# Side-chain swaps in a minibinder against a DUF995 protein

The target is a DUF995 domain-containing protein from Pseudomonadota.

Target sequence: MYKALYACLMTLTISTVANAADFTKADLCKAAIAVEMGREVKTMKAGKPLGGDATISYVRADDKKSFRYKCRIEGDSIVWATYFDDEGRWGRWRNSYAEGDAKTTYEAEGNRLTINNDQVGQQSFLKSDF

Starting binder: DKEREKKLAKIFFKKLGEFIKKIFELKKSGVKKKIVKKLAAIVFLIFKELIIKNPVKALEDLEQYKEKVQEELEKN

Folding the sequences together gives this model.
Amino acid sequence: MYKALYACLMTLTISTVANAADFTKADLCKAAIAVEMGREVKTMKAGKPLGGDATISYVRADDKKSFRYKCRIEGDSIVWATYFDDEGRWGRWRNSYAEGDAKTTYEAEGNRLTINNDQVGQQSFLKSDF
Amino acid sequence: DKEREKKLAKIFFKKLGEFIKKIFELKKSGVKKKIVKKLAAIVFLIFKELIIKNPVKALEDLEQYKEKVQEELEKN
């Protein structure tokens, strides 16, 4: 009896946290940028984290231009900043929503991640897409 | 795929319109000539990308250039 109770409690707790923990911050970053820019997550690479912020990069096939982004989580929002290769610096965090920055939120359920961007729309991803 | 490109093109025009509005608001406050040059470069890139019908590339480039211009405007 107590093993079943512990299993139920652990299952409920793990299921809630596991849904959030099944997608890494890098996965969330890739998905946020894929929706924002219309790119595919499969073309993106995760880089070394910067002070807890995820980093991702891809190369645009059209002209071989490199793109780098960093992301952090603020509640259920994913906030990103771009890297300026020609200036060797990061730009500002894109969290000025009243000033025209898109707000990206996420919801994870099982192996499915749903990204909502209030300018671009909604897109879902499977864990296996990462 | 064509529907995704149409959707992205609509988003591109919306973002461009909002950015242009911000530039005009700041121009009233004596915007420097170098910022006007950056705006002209962005308009040129946008026009080029629309001609080749590559809205994804146009959106990426817009985000890069508009941010640099906006940062410069906020410093002044």
């Amino acid at each position: 009896m107590y093993k079943a109770l512990y299993a139920c409690l652990m299952t409920l707790t793990i299921s809630t946290v596991a849904n959030a923990a099944d997608f890494t911050k890098a996965d969330l970053c890739k998905a946020a940028i894929a929706v924002e820019m219309g790119r595919e997550v499969k073309t993106m690479k995760a880089g070394k984290p910067l002070g807890g912020d995820a980093t991702i990069s891809y190369v645009r096939a059209d002209d071989k231009k490199s793109f780098r982004y960093k992301c952090r989580i603020e509640g259920d929002s994913i906030v990103w900043a771009t890297y300026f290769d020609d200036e060797g610096r990061w730009g500002r965090w894109r969290n000025s929503y009243a000033e025209g920055d898109a707000k990206t939120t996420y919801e994870a359920e099982g192996n499915r991640l749903t990204i909502n961007n209030d300018q671009v729309g909604q897109q879902s991803f499977l864990k296996s897409d990462f | 795929d064509k529907e995704r490109e149409k959707k992205l093109a609509k988003i591109f025009f919306k973002k461009l319109g909002e950015f242009i509005k911000k530039i005009f608001e700041l121009k009233k406050s004596g915007v420097k000539k170098k910022i006007v040059k950056k705006l002209a470069a962005i308009v040129f890139l946008i026009f080029k990308e629309l001609i080749i019908k590559n809205p994804v590339k146009a959106l990426e480039d817009l985000e890069q250039y508009k941010e640099k211009v906006q940062e410069e405007l906020e410093k002044n």

All structures and changes in binding described here come from prediction, with nothing measured.

## K to I at position 22, A to L at position 58

This pair of swaps ranks higher than the start and becomes the template. In binder helix 1, I22 gives up the lysine's salt bridge and hydrogen bond to target E99, while L58 in the loop grazes target R60. Contacts also change along helix 3, where E63 now meets target W80. Neither swap is tested alone, so neither gets the credit.

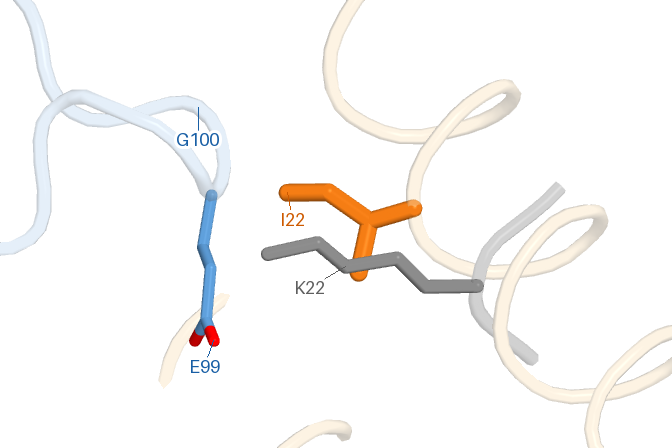
K to I at position 22 near target E99 and G100, with the old side chain gray, the new one orange and target residues blue. The close-ups each come from a single predicted structure, whose polar contacts are dashed; the description keeps to bonds found in a majority of the models.

## K to N at position 66

Asparagine here ranks lower. The template's K66, in helix 3, pairs with target D101 and bonds to the G100 backbone, but also lies near the positive R92 and R94. The variant cannot be placed reliably, leaving the cause of the drop unclear.

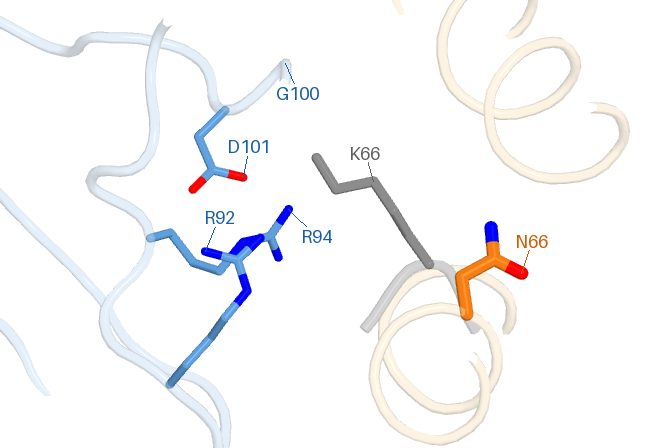
K to N at position 66, with target R92, R94, G100 and D101.

## V to S at position 36, K to D at 57, L to A at 58

The three swaps leave the ranking about level, and the template stays. Reversing the charge at loop position 57 trades a salt bridge with target D62 for one with R39, while leaving an acid next to D62. Those effects may offset each other. Binder A58 still brushes target R60, and position 36 makes no lasting contact either way.

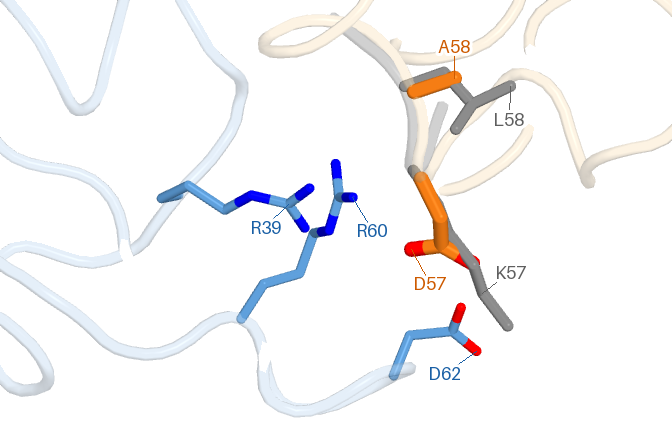
K to D at position 57 and L to A at 58, with target R39, R60 and D62.

## E to H at position 71

This variant ranks lower than the template. Binder E71, late in helix 3, forms a salt bridge with target R89 despite the nearby acid E87. The histidine variant has no dependable placement, but a mostly neutral ring is probably a poorer partner for arginine.

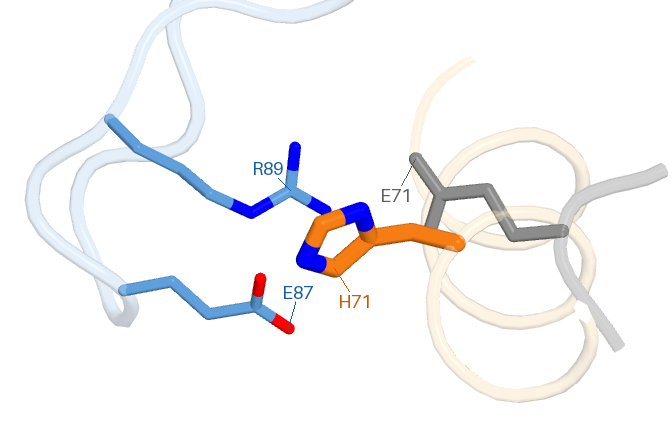
E to H at position 71, beside target E87 and R89.

## E to L at position 60

With leucine, the design ranks far lower. In helix 3, binder E60 rests against target M37, Y58 and F67, forms salt bridges with R39 and R60, and hydrogen-bonds to Y58. The variant's binding mode is uncertain. Leucine could supply packing but none of the polar bonds, which likely explains the fall.

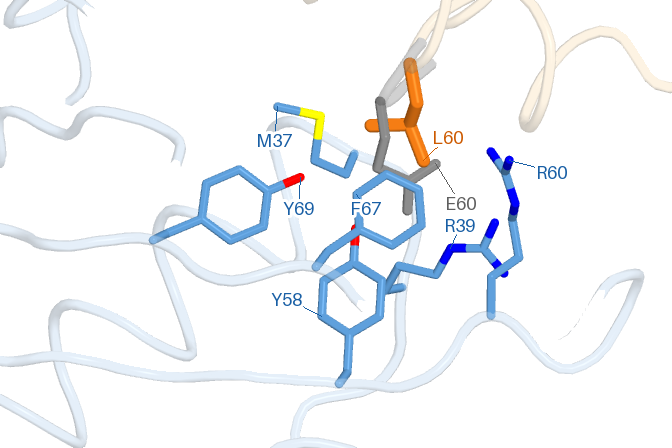
E to L at position 60, among target M37, R39, Y58, R60 and F67.

## K to M at position 66

Methionine ranks far higher, and this variant becomes the template. M66 holds no persistent target contact, so the lysine's bonds to target G100 and D101 go, along with its charge near R92 and R94. The binder shifts: helix 1 loses contacts with target V120 and E36, while K48 in helix 2 engages target E36 and Q119.

Less repulsion may help, but asparagine also removes the charge and ranks lower. Methionine's nonpolar character and greater preference for helices may make the difference.

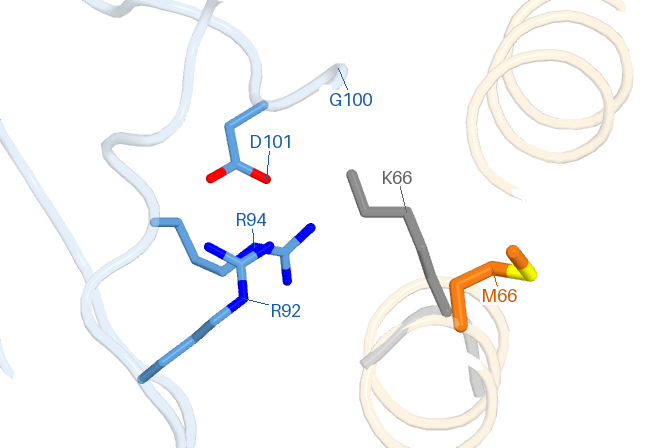
K to M at position 66, with target R92, R94, G100 and D101.

## L to A at position 58, Y to E at position 65

Together these rank far lower. In this template, binder L58 leans on target R60, a contact the shorter alanine loses. The binder moves, K48 lets go of target E36 and Q119, and helix 1 returns to V120. Position 65 has no stable target contact before or after, and the two effects cannot be separated.

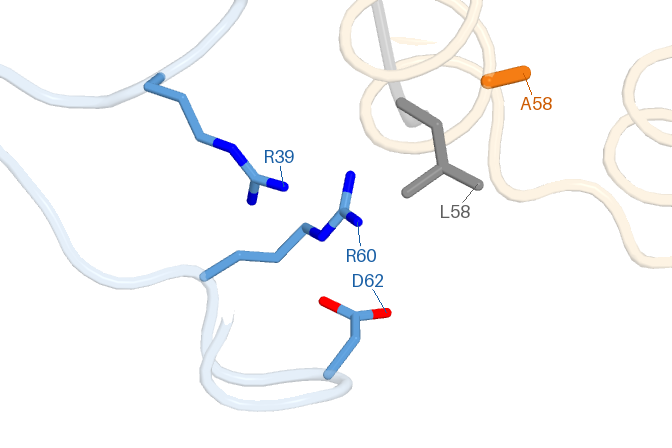
L to A at position 58, near target R39, R60 and D62.

## A to K at position 41

The lysine variant ranks far lower. Binder A41, in helix 2, just reaches target E99, yet K41 forms no lasting salt bridge with it. Instead the binder shifts and loses its K48 contacts. Perhaps a long side chain does not fit where this helix approaches the target.

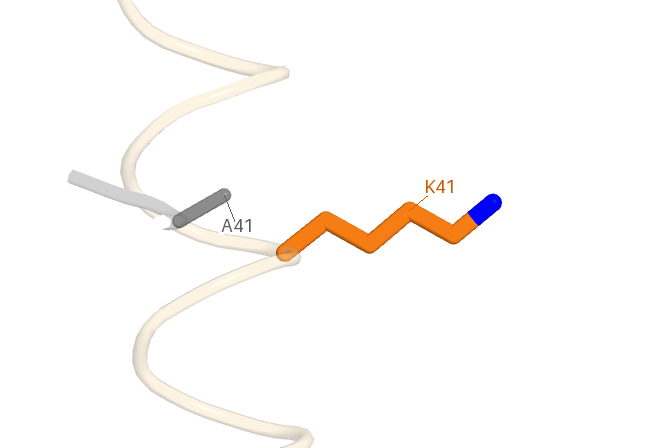
A to K at position 41, with the old binder overlaid on the new pose and no target residue near enough to draw.

## E to Y at position 60

Tyrosine also ranks far below the template's glutamate, and no trustworthy arrangement emerges. Its ring might suit target Y58 and F67, but it is bulky and lacks the charge to pair with R39 and R60.

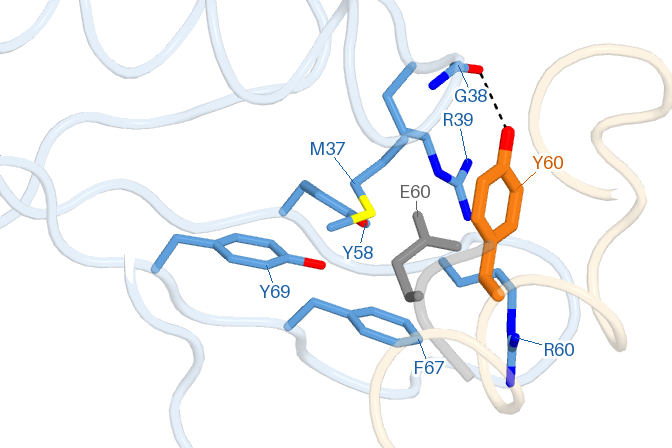
E to Y at position 60, among target M37, R39, Y58, R60 and F67.

## I to N at position 42, L to A at position 58

This combination lands far lower. Binder A58 again loses contact with target R60, and the pose shifts away from the K48 contacts. Position 42 has no regular target partner in either form, though asparagine could unsettle helix 2. Either swap may be responsible.

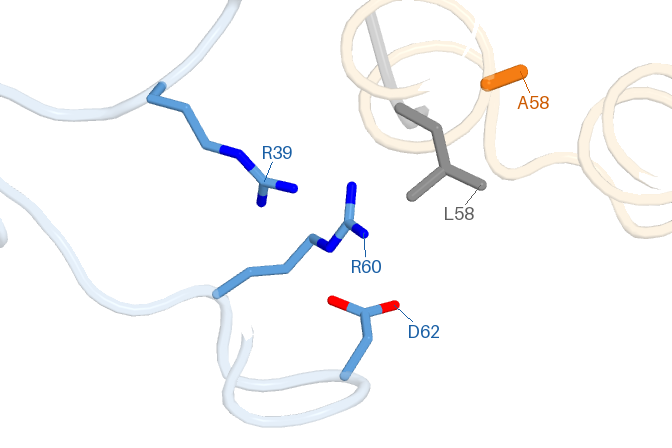
L to A at position 58, with target R39, R60 and D62.

## K to E at position 34, A to K at 41, I to F at 51

The triple swap in helix 2 ranks far lower, with no reliable placement. Of the original residues, only A41 reaches the target, at E99. Lysine there already lowers the ranking on its own, so this says little about the other two swaps.

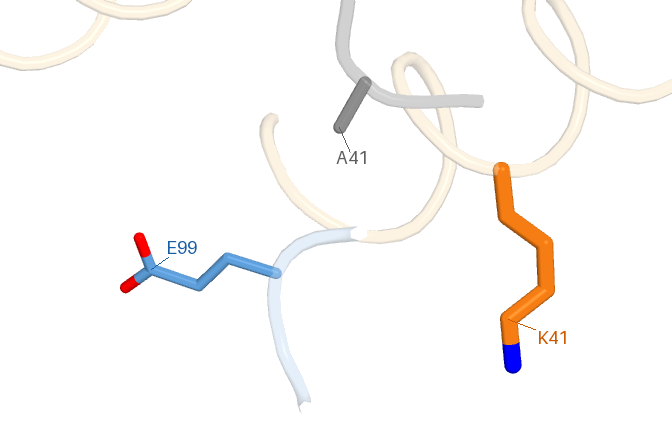
A to K at position 41 near target E99, with the variant overlaid on the template's pose.

## Q to K at position 64

This swap sends the ranking far lower. Binder Q64, in helix 3, hydrogen-bonds to target T82 and lies against F84. Lysine keeps F84, adds F67 and bonds to the Y83 backbone instead of T82, while binder L58 loses target R60. With both gains and losses, the contacts do not clearly explain the drop.

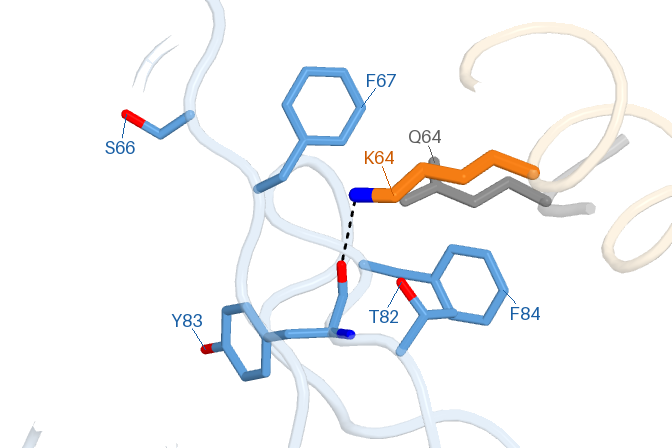
Q to K at position 64, with target F67, T82, Y83 and F84.

## K to N at position 68, E to I at position 71

The pair ranks far lower, and its position on the target is unresolved. In the template, K68 lies along target F84 and pairs with D86 and E87, while E71 pairs with R89. Neutral replacements cannot make these salt bridges, a plausible reason for the result.

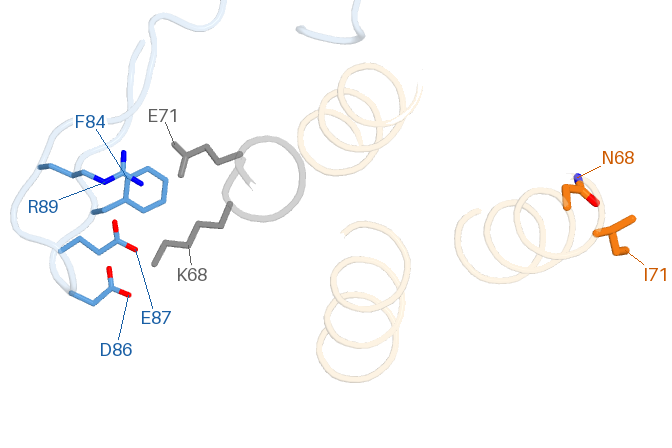
K to N at position 68 and E to I at 71, overlaid on the template's pose, with target F84, D86, E87 and R89.

## E to I at position 67

Isoleucine ranks far lower at this helix 3 site. Binder E67 touches target F84, bonds to the R92 backbone and pairs with R94. I67 sits against F84 and R94 without either polar bond, and the binder shifts, losing its K48 contacts. Packing alone appears insufficient here.

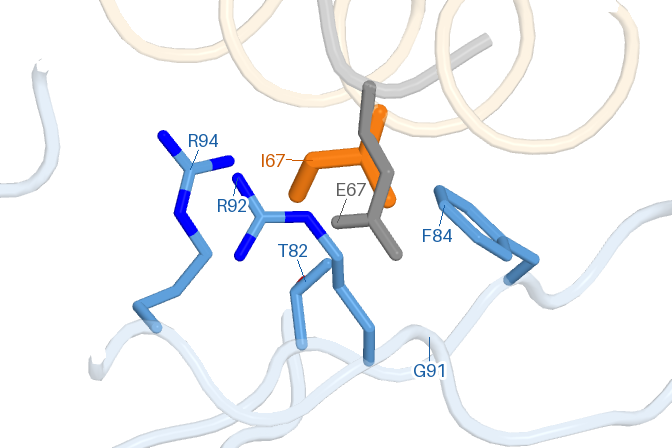
E to I at position 67, with target F84, R92 and R94.

## E to I at position 60

This variant ranks far lower too, with no credible pose. Isoleucine, leucine and tyrosine differ in shape but fare alike, which points to the missing carboxylate and its bonds to target R39, R60 and Y58.

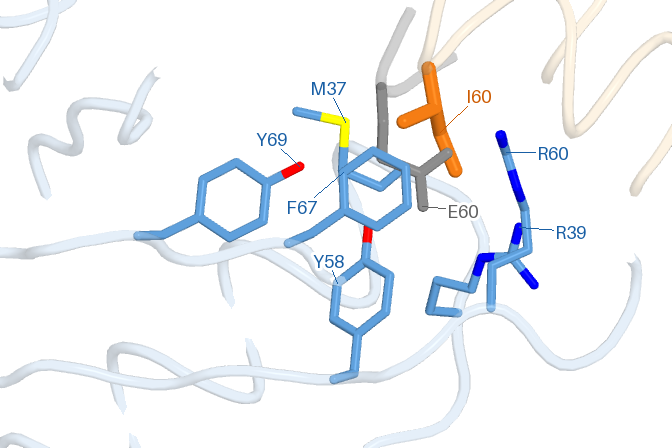
E to I at position 60, among target M37, R39, Y58, R60 and F67.

## E to I at position 60, Q to I at position 64

Two isoleucines likewise rank far lower, and the placement remains doubtful. Extra nonpolar surface near target F84 does not make up for losing binder E60, and I64 cannot offer glutamine's hydrogen bond to target T82.

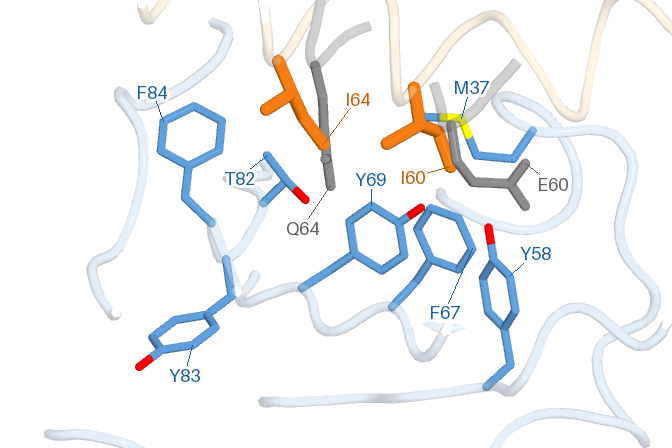
E to I at position 60 and Q to I at 64, with target M37, Y58, F67, T82 and F84.

## I to T at position 46, P to G at 55, Q to K at 64

These swaps rank far higher, and all three enter the template. Binder K64 lies against target F67 and F84, without the glutamine's bond to T82. Neither position 46 in helix 2 nor position 55 in the loop holds a target contact, before or after. Elsewhere, binder K37 gains a salt bridge with target E99, E67 settles against target R92, and L58 leaves target R60.

Since K64 alone ranks far lower, one or both companions must matter. They may adjust the fold, for example through a more flexible loop, but the contacts do not establish how.

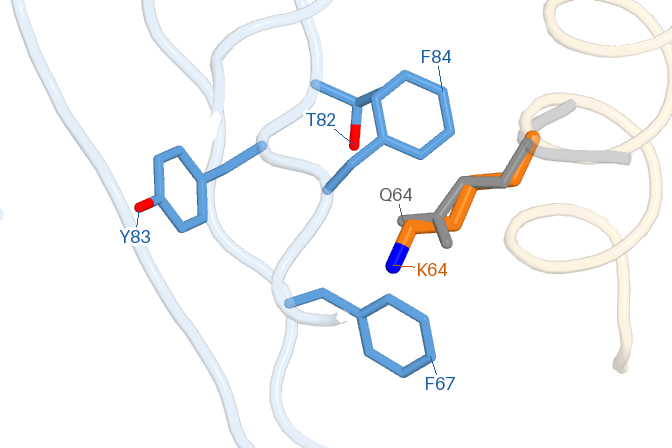
Q to K at position 64, beside target F67, T82, Y83 and F84.

## E to D at position 71

Aspartate ranks about the same and is not carried forward. The shorter acid keeps the salt bridge with target R89, and binder Q70 gains hydrogen bonds to target R92 and the E99 backbone. Charge seems to matter more than length here.

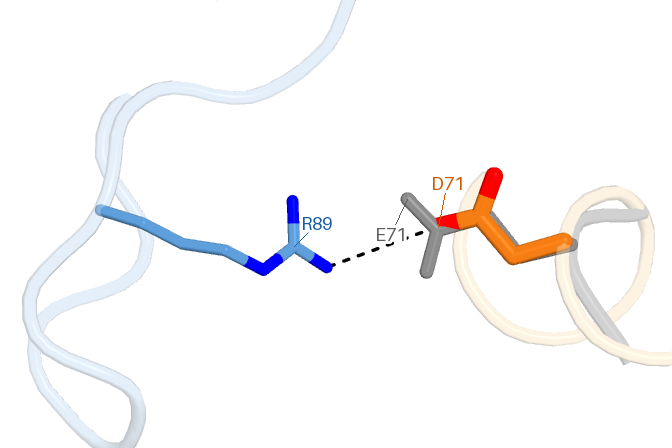
E to D at position 71, with target R89.

## The final design and what the predictions favor

The best design carries I22, T46, G55, L58, K64 and M66. It ranks far higher than the start, and its interface is predicted with confidence.

Final binder: DKEREKKLAKIFFKKLGEFIKIIFELKKSGVKKKIVKKLAAIVFLTFKELIIKNGVKLLEDLEKYMEKVQEELEKN

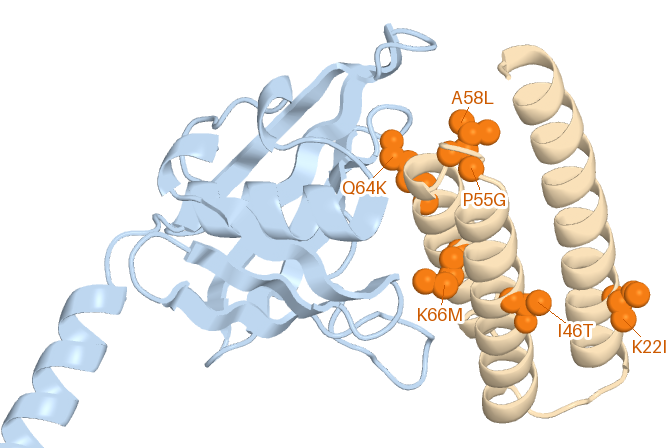
The whole final complex, with the target pale blue, the binder pale orange and side chains that differ from the start as orange spheres.

The predictions favor a binder whose helix 3 presents acids to the target's arginines: E60 to R39 and R60, E67 to R94, and either E71 or D71 to R89. Binder K68 complements target D86 and E87, while long side chains along this helix cover target M37, F67 and F84. On helix 2, a small A41 is favored, with binder K37 and K48 reaching target E99 and E36.

Methionine is preferred to lysine or asparagine at binder position 66, even without a direct contact, and K64 is favored only in the variant that also has T46 and G55. For predicted binding, the swaps to avoid are hydrophobic or aromatic residues at 60, isoleucine at 67, lysine at 41, and loss of the acid at 71, alone or together with the charge at 68.